Side-chain edits in a nanobody designed against a DUF551 domain-containing protein

The target is a DUF551 domain-containing protein, and the sequence used may be only one domain of it. The site combines strands with neighboring loops. Every structure and outcome here is a prediction, and no binding measurements are involved.

Target sequence: MIHEARHKMSDGFGIDWISVDERLPESKEGQWSKDVIALSDSGDVFKLAFMGGYWQRTQAFIDSGATKVTHWMPLIYPDD

Starting nanobody (VHH, 112 residues): EVQLVESGGGLVQAGGSLRLSCVASGIILEGRALAWYRQPPGNERDWVATIYRRSTVYADSVKGRFTVSRDNAKNTLYLQMNSLEPEDTATYYCWDWRSRIWGQGTLVTVSS

In silico complex, binder last:
């Protein structure tokens, strides 16, 4: 199946969710990104960071049965 | 006009409970990613919890004590706070990611 992420409007995802196929959280080489809210293939949300092609695998993520992150959104911090 | 209005804050003793409400107008909350944040006096605003559909995620400091829920018929987001501690003292805000709107906040003061 050629990547139907293009149906974002029809899938109910608004412009607030960022697809991992479009953009990943900013991180410097060898450093974790700022924490983000990540949406997994299981439909659950997590607070995770990203580094060098890898999403943090917290125990909650593992226990949920999730296998990958599909979308994310940044946490909002005033004055950042 | 789109508005989020928080209420339910007040003075409570440690170990007590409060339920905060965030009532929305001008938008429909169902299906949105919604969050609670809090700002302790003299400190930066901190993330508390996010709800999306049937899934919620909590900051470690509130996990097991706070519960987020949504009543779609009332277009209202709730934060049930149990086992309150003095460090929970803050102004609490709700946030809608899609509209990028904060409410005005509701003050919770937890005394020991």
């Amino acid at each position: 199946m050629i990547h139907e992420a293009r149906h974002k409007m029809s899938d109910g995802f608004g412009i607030d969710w960022i697809s991992v196929d479009e953009r990943l959280p900013e991180s410097k080489e060898g450093q974790w990104s700022k924490d983000v809210i990540a949406l997994s293939d299981s439909g659950d949300v997590f607070k995770l960071a990203f580094m060098g092609g890898y999403w943090q695998r917290t125990q909650a993520f593992i226990d949920s049965g999730a296998t990958k992150v599909t979308h994310w959104m940044p946490l909002i911090y005033p004055d950042d | 006009e789109v508005q989020l209005v928080e209420s339910g804050g007040g003075l409570v003793q440690a170990g007590g409970s409060l339920r905060l409400s965030c009532v929305a107008s001008g938008i429909i909350l169902e299906g949105r990613a919604l969050a609670w944040y809090r700002q302790p006096p003299g400190n930066e605003r901190d993330w508390v919890a996010t709800i999306y559909r049937r899934s919620t995620v909590y900051a470690d400091s509130v996990k097991g004590r706070f519960t987020v829920s949504r009543d779609n018929a009332k277009n209202t987001l709730y934060l049930q706070m149990n086992s309150l501690e003095p460090e929970d003292t803050a102004t609490y805000y709700c946030w809608d990611w899609r509209s990028r709107i904060w409410g005005q906040g509701t003050l919770v003061t937890v005394s020991s």

Numbering runs sequentially along each chain, without an antibody scheme. The target's site comprises strand residues I37, L39, G43 to K47 and M73, and loop residues F13, I15 to I18, P74 to I76 and P78. Each trial edits the best design so far, called the parent sequence, and is compared with it.

In trial 1, Y52N in CDR2 is predicted to bind much worse. The parent's tyrosine lies against the target's W17, L39 and V45, whereas the variant has no reliable pose. Asparagine is probably too small and polar to cover this hydrophobic patch.

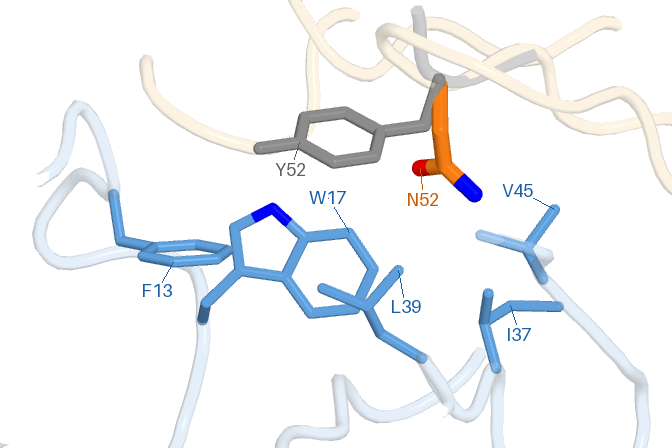
Y52N laid onto the parent's pose near target W17, L39 and V45, with the old side chain gray, the new one orange and target residues blue. The close-ups each come from a single predicted structure, whose polar contacts are dashed; some don't hold up in repeat predictions, and the text doesn't count them.

Trial 2 combines S55R in CDR2 with W97Y in CDR3, and predicted binding is much worse. S55 touches the target's D44 and hydrogen-bonds to its V45 backbone, while W97 covers target M73 through I76. The variant cannot be placed with confidence. Crowding at 55 or a smaller ring at 97 could be responsible.

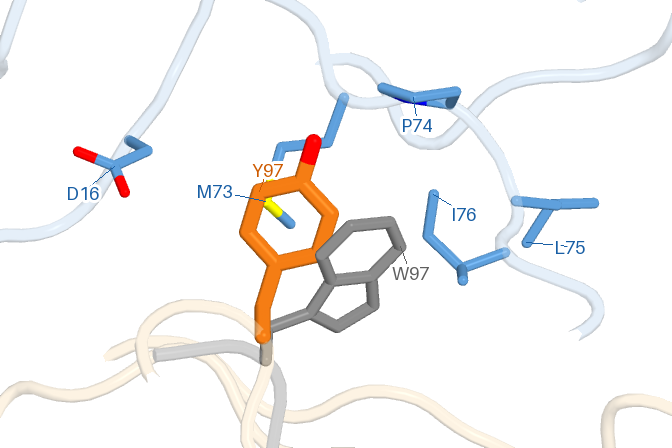
W97Y with target D16, M73, P74, L75 and I76.

The CDR2 pair T50S and S55T, in trial 3, is also predicted to bind much worse. The first edit removes a methyl group from a residue resting on the target's I37, and the second adds one beside target D44 and V45. Both keep a hydroxyl, yet no dependable pose emerges, suggesting a tight steric requirement at one or both positions.

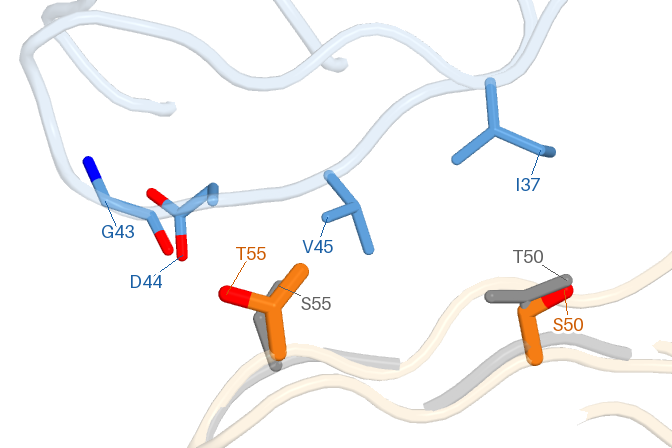
T50S and S55T laid onto the parent's pose near target I37, D44 and V45.

Trial 4 makes V57S in CDR2, which is expected to bind much worse. Valine sits against the target's strand at V45, F46 and K47. Serine offers less nonpolar surface and favors strand conformations less, either of which may explain why the variant's placement is uncertain.

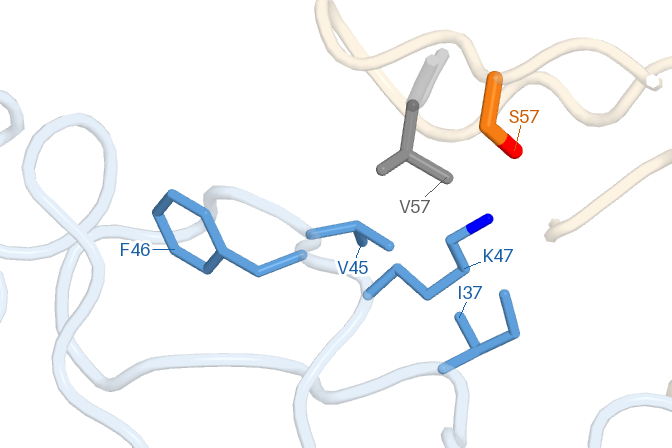
V57S with target I37, V45, F46 and K47.

With Y52L, trial 5 gives a design predicted to bind much worse, again without a trustworthy pose. Leucine is hydrophobic, so that property alone appears insufficient against the target's W17, L39 and V45. Tyrosine's reach, flat ring or hydroxyl may be needed.

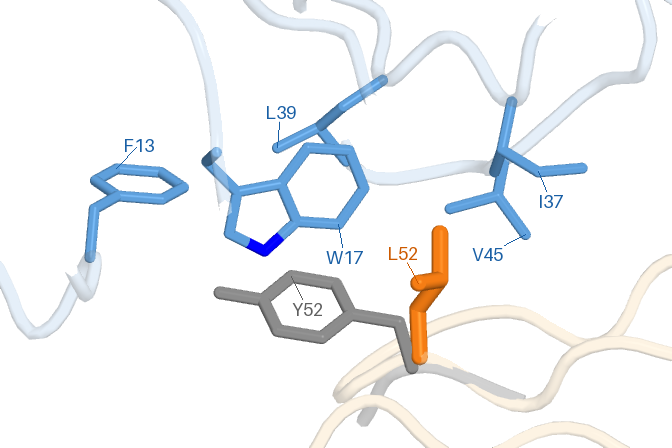
Y52L laid onto the parent's pose near target W17, L39 and V45.

Trial 6 pairs Y52R with S55I and is predicted to bind much worse. A charge replaces the ring on the target's hydrophobic patch, and a branched hydrocarbon replaces the serine beside target D44 and V45. No convincing complex results, and the two effects cannot be separated.

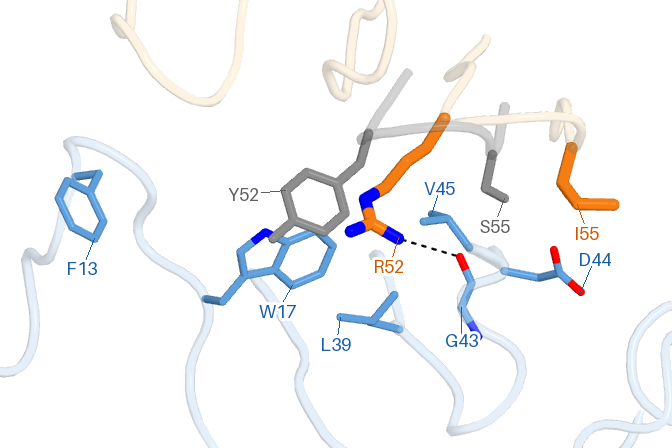
Y52R and S55I with target W17, L39, D44 and V45.

In trial 7, A33M in CDR1 is predicted to bind worse. Alanine touches only the target's M73, while methionine also reaches I15 and W17, and the pose shifts. Binder Y52 gains a hydrogen bond to target D11, and binder D60 a salt bridge with target K47. However, binder T50 leaves target I37, and binder W97 leaves target P74 and L75. The long side chain seems to win new contacts by displacing more useful ones.

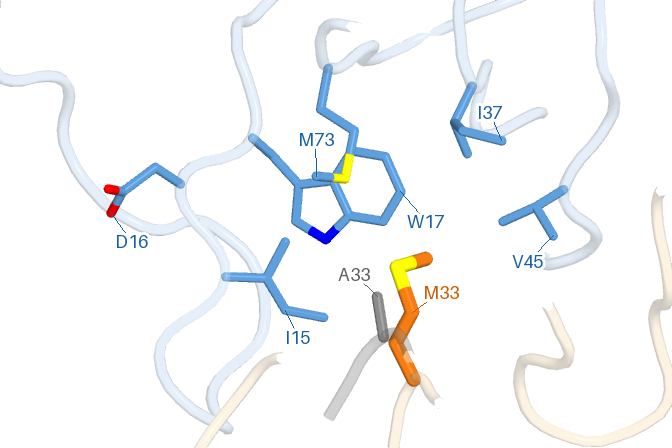
A33M with target I15, W17 and M73.

Trial 8 introduces T56E in CDR2, and predicted binding is about unchanged. Both side chains only graze the target's V45, which probably leaves room for the charge. Elsewhere, binder A33 picks up target W17, while binder Y37 and W97 lose packing against target I76 and L75, respectively. The parent sequence is kept.

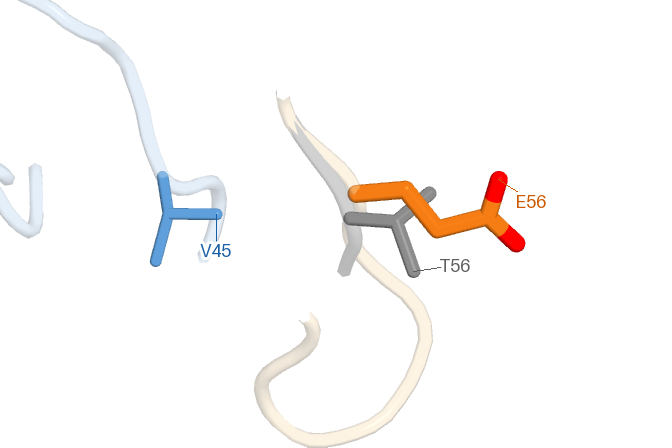
T56E beside target V45.

Trial 9 joins E30R in CDR1 to R54Q in CDR2, and the design is predicted to bind better. Neither position makes a lasting contact with the target before or after, so contacts do not explain the gain. Both edits enter the parent sequence.

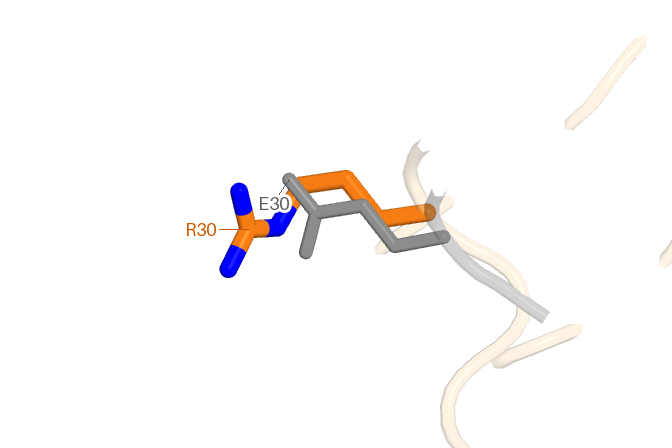
E30R, with no target residue close enough to be drawn.

T56E and V57I together, in trial 10, are predicted to bind much worse. E56 loses even the faint contact with the target's V45, while I57 keeps valine's partners and adds target I37. Since T56E alone was neutral in an earlier parent, the extra bulk at 57 is the likelier cause, although it is not tested alone.

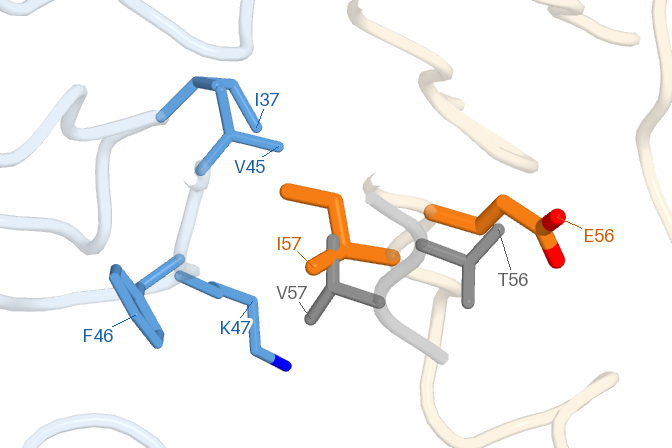
V57I and T56E with target I37, V45, F46 and K47.

Trial 11 combines Y52R with W95Q in CDR3, and the prediction is much worse binding. W95 has no persistent target contact in this parent, whereas Y52 still covers the target's W17, L39 and V45. Losing the tyrosine could account for the lack of a reliable pose, though W95Q may contribute.

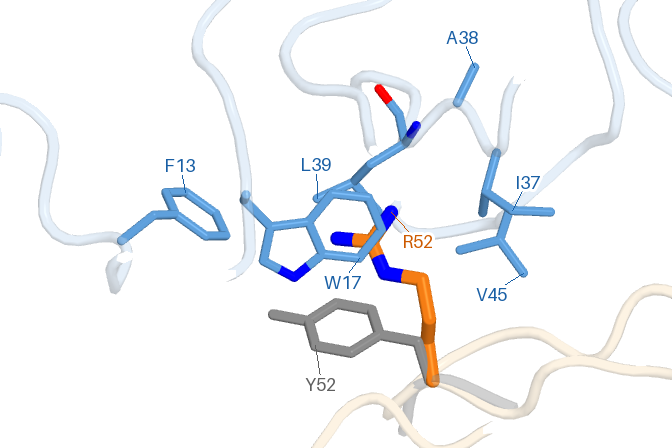
Y52R laid onto the parent's pose near target W17, L39 and V45.

In trial 12, Y52F with S55K is expected to bind much worse, and its position on the target is unresolved. Phenylalanine keeps the ring that meets the target's W17, L39 and V45, while lysine puts a long chain where serine fits against target D44 and V45. With both changed, the result does not establish that tyrosine's hydroxyl is required.

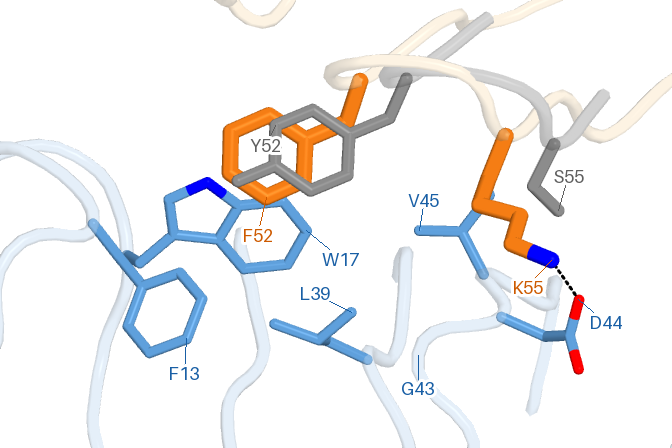
Y52F and S55K with target W17, L39, D44 and V45.

Trial 13 makes I28T in CDR1 and W97R, and is predicted to bind better. Position 28 has no stable target contact in either form. R97 keeps tryptophan's contacts with the target's M73 and P74 and gives up L75 and I76, but now lies against D16 and hydrogen-bonds to its backbone. Binder R98 also gains contact with target G12. Arginine's nonpolar stem and polar tip plausibly suit this mixed surface, though I28T may share the credit. Both edits are carried forward.

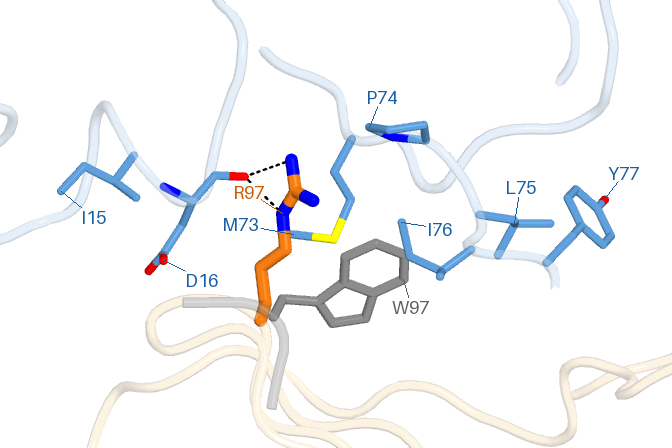
W97R with target D16, M73, P74, L75 and I76.

Y52M and R97P, made in trial 14, are predicted to bind much worse, with no credible pose. Flexible methionine replaces the ring on the target's W17, L39 and V45. Proline cannot donate arginine's hydrogen bond to the target's D16 backbone and may also bend CDR3. Either change could be damaging.

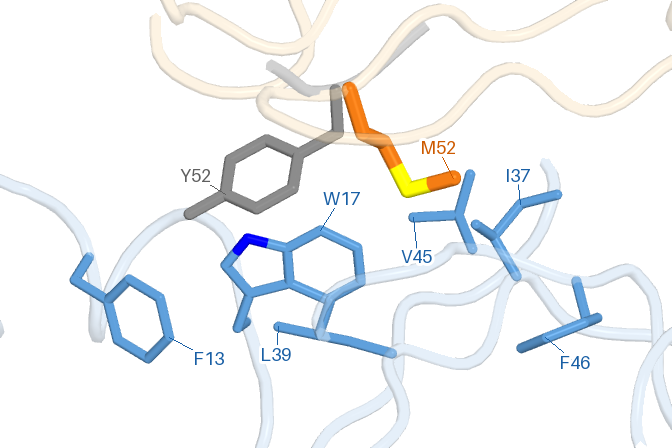
Y52M laid onto the parent's pose near target W17, L39 and V45.

Trial 15 pairs S55R with V57D, and predicted binding is much worse. In this parent, S55 hydrogen-bonds to the target's D44 as well as its V45 backbone. Arginine may be too large there despite its complementary charge, and aspartate is an unlikely fit for valine's place on target V45, F46 and K47. The variant has no well-defined pose.

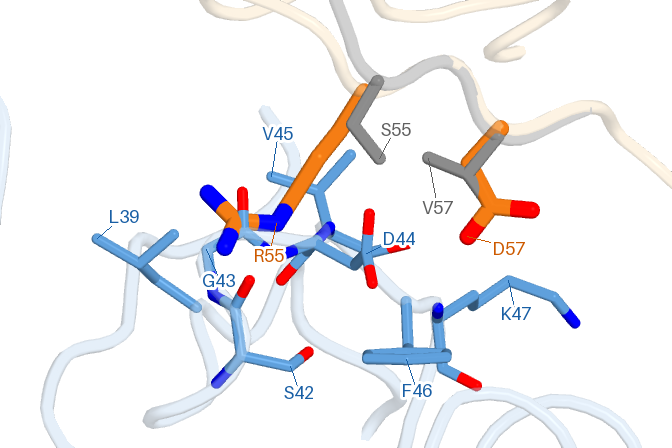
V57D and S55R laid onto the parent's pose near target D44, V45, F46 and K47.

In trial 16, A33P is predicted to bind better. Proline retains alanine's contact with the target's M73 and adds D16 and W17. Methionine also reached W17 but shifted the pose, so proline's advantage may be a compact ring that fills the space without pushing the partners apart. It joins the parent sequence.

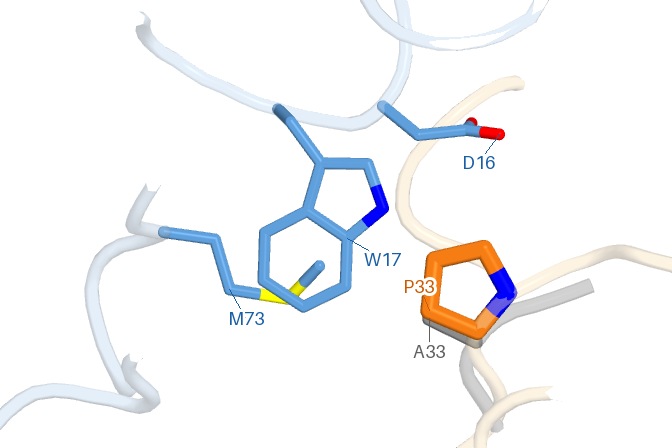
A33P with target D16, W17 and M73.

Trial 17 combines T50K with R98L in CDR3, giving a design predicted to bind much worse. Lysine brings length and charge to threonine's spot on the target's I37. Leucine cannot form the salt bridge with target D16 that R98 makes while resting on target I15. Either might explain why no dependable pose is found.

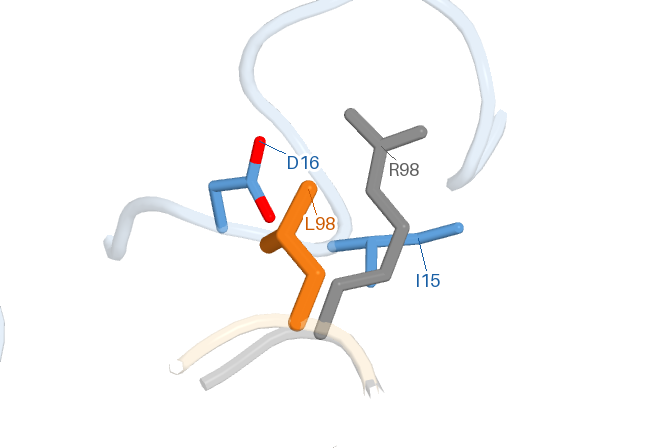
R98L laid onto the parent's pose near target I15 and D16.

R97H with R98M, in trial 18, is predicted to bind much worse. H97 keeps the target's M73 but loses P74 and the hydrogen bond to the D16 backbone. M98 hydrogen-bonds to target D16 through backbone, but the salt bridge and the I15 contact are gone. Binder P33 also loses target W17. Together the edits appear to loosen the hold on this target loop.

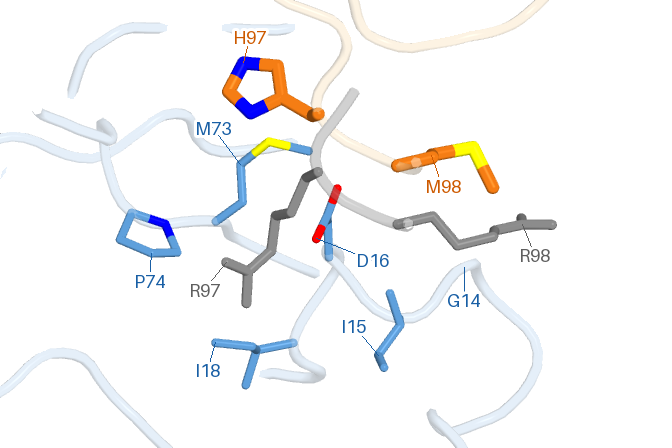
R97H and R98M with target I15, D16, M73 and P74.

The best design is that of trial 16, carrying I28T, E30R, A33P, R54Q and W97R. It is predicted to bind much better than the starting nanobody, and its modelled interface is moderately confident.

Final sequence: EVQLVESGGGLVQAGGSLRLSCVASGITLRGRPLAWYRQPPGNERDWVATIYRQSTVYADSVKGRFTVSRDNAKNTLYLQMNSLEPEDTATYYCWDRRSRIWGQGTLVTVSS

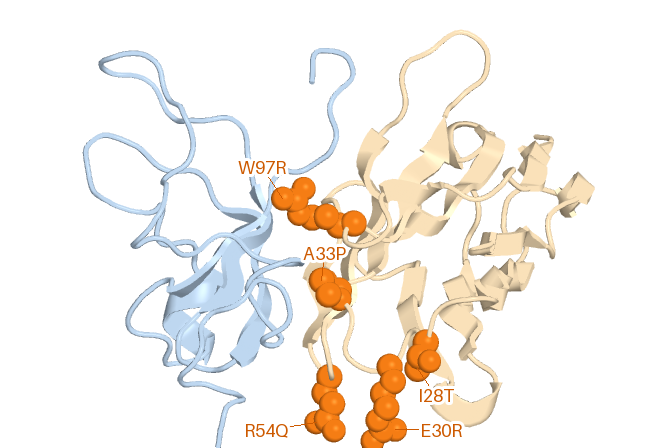
The final complex, with the target pale blue, the binder pale orange and side chains that differ from the start as orange spheres.

The predictions favor a binder that keeps a close CDR2 fit on the target's strands: tyrosine at 52 over target W17, L39 and V45, and valine at 57 along target V45 to K47. They also favor threonine at 50 on target I37 and a small hydrogen-bonding serine at 55 beside target D44 and V45, although these two were only changed alongside other edits. At the target's loop around D16, they favor compact proline at 33 and, again on evidence from paired edits, arginines at 97 and 98 for a backbone hydrogen bond and a salt bridge. Binder aromatics complete the modelled interface, with Y37, W95 and W102 on target I76, and W47 on target I37, K47 and L75. The changes to avoid are replacing Y52, resizing or charging positions 50, 55 and 57, placing a long side chain at 33, and removing both CDR3 arginines.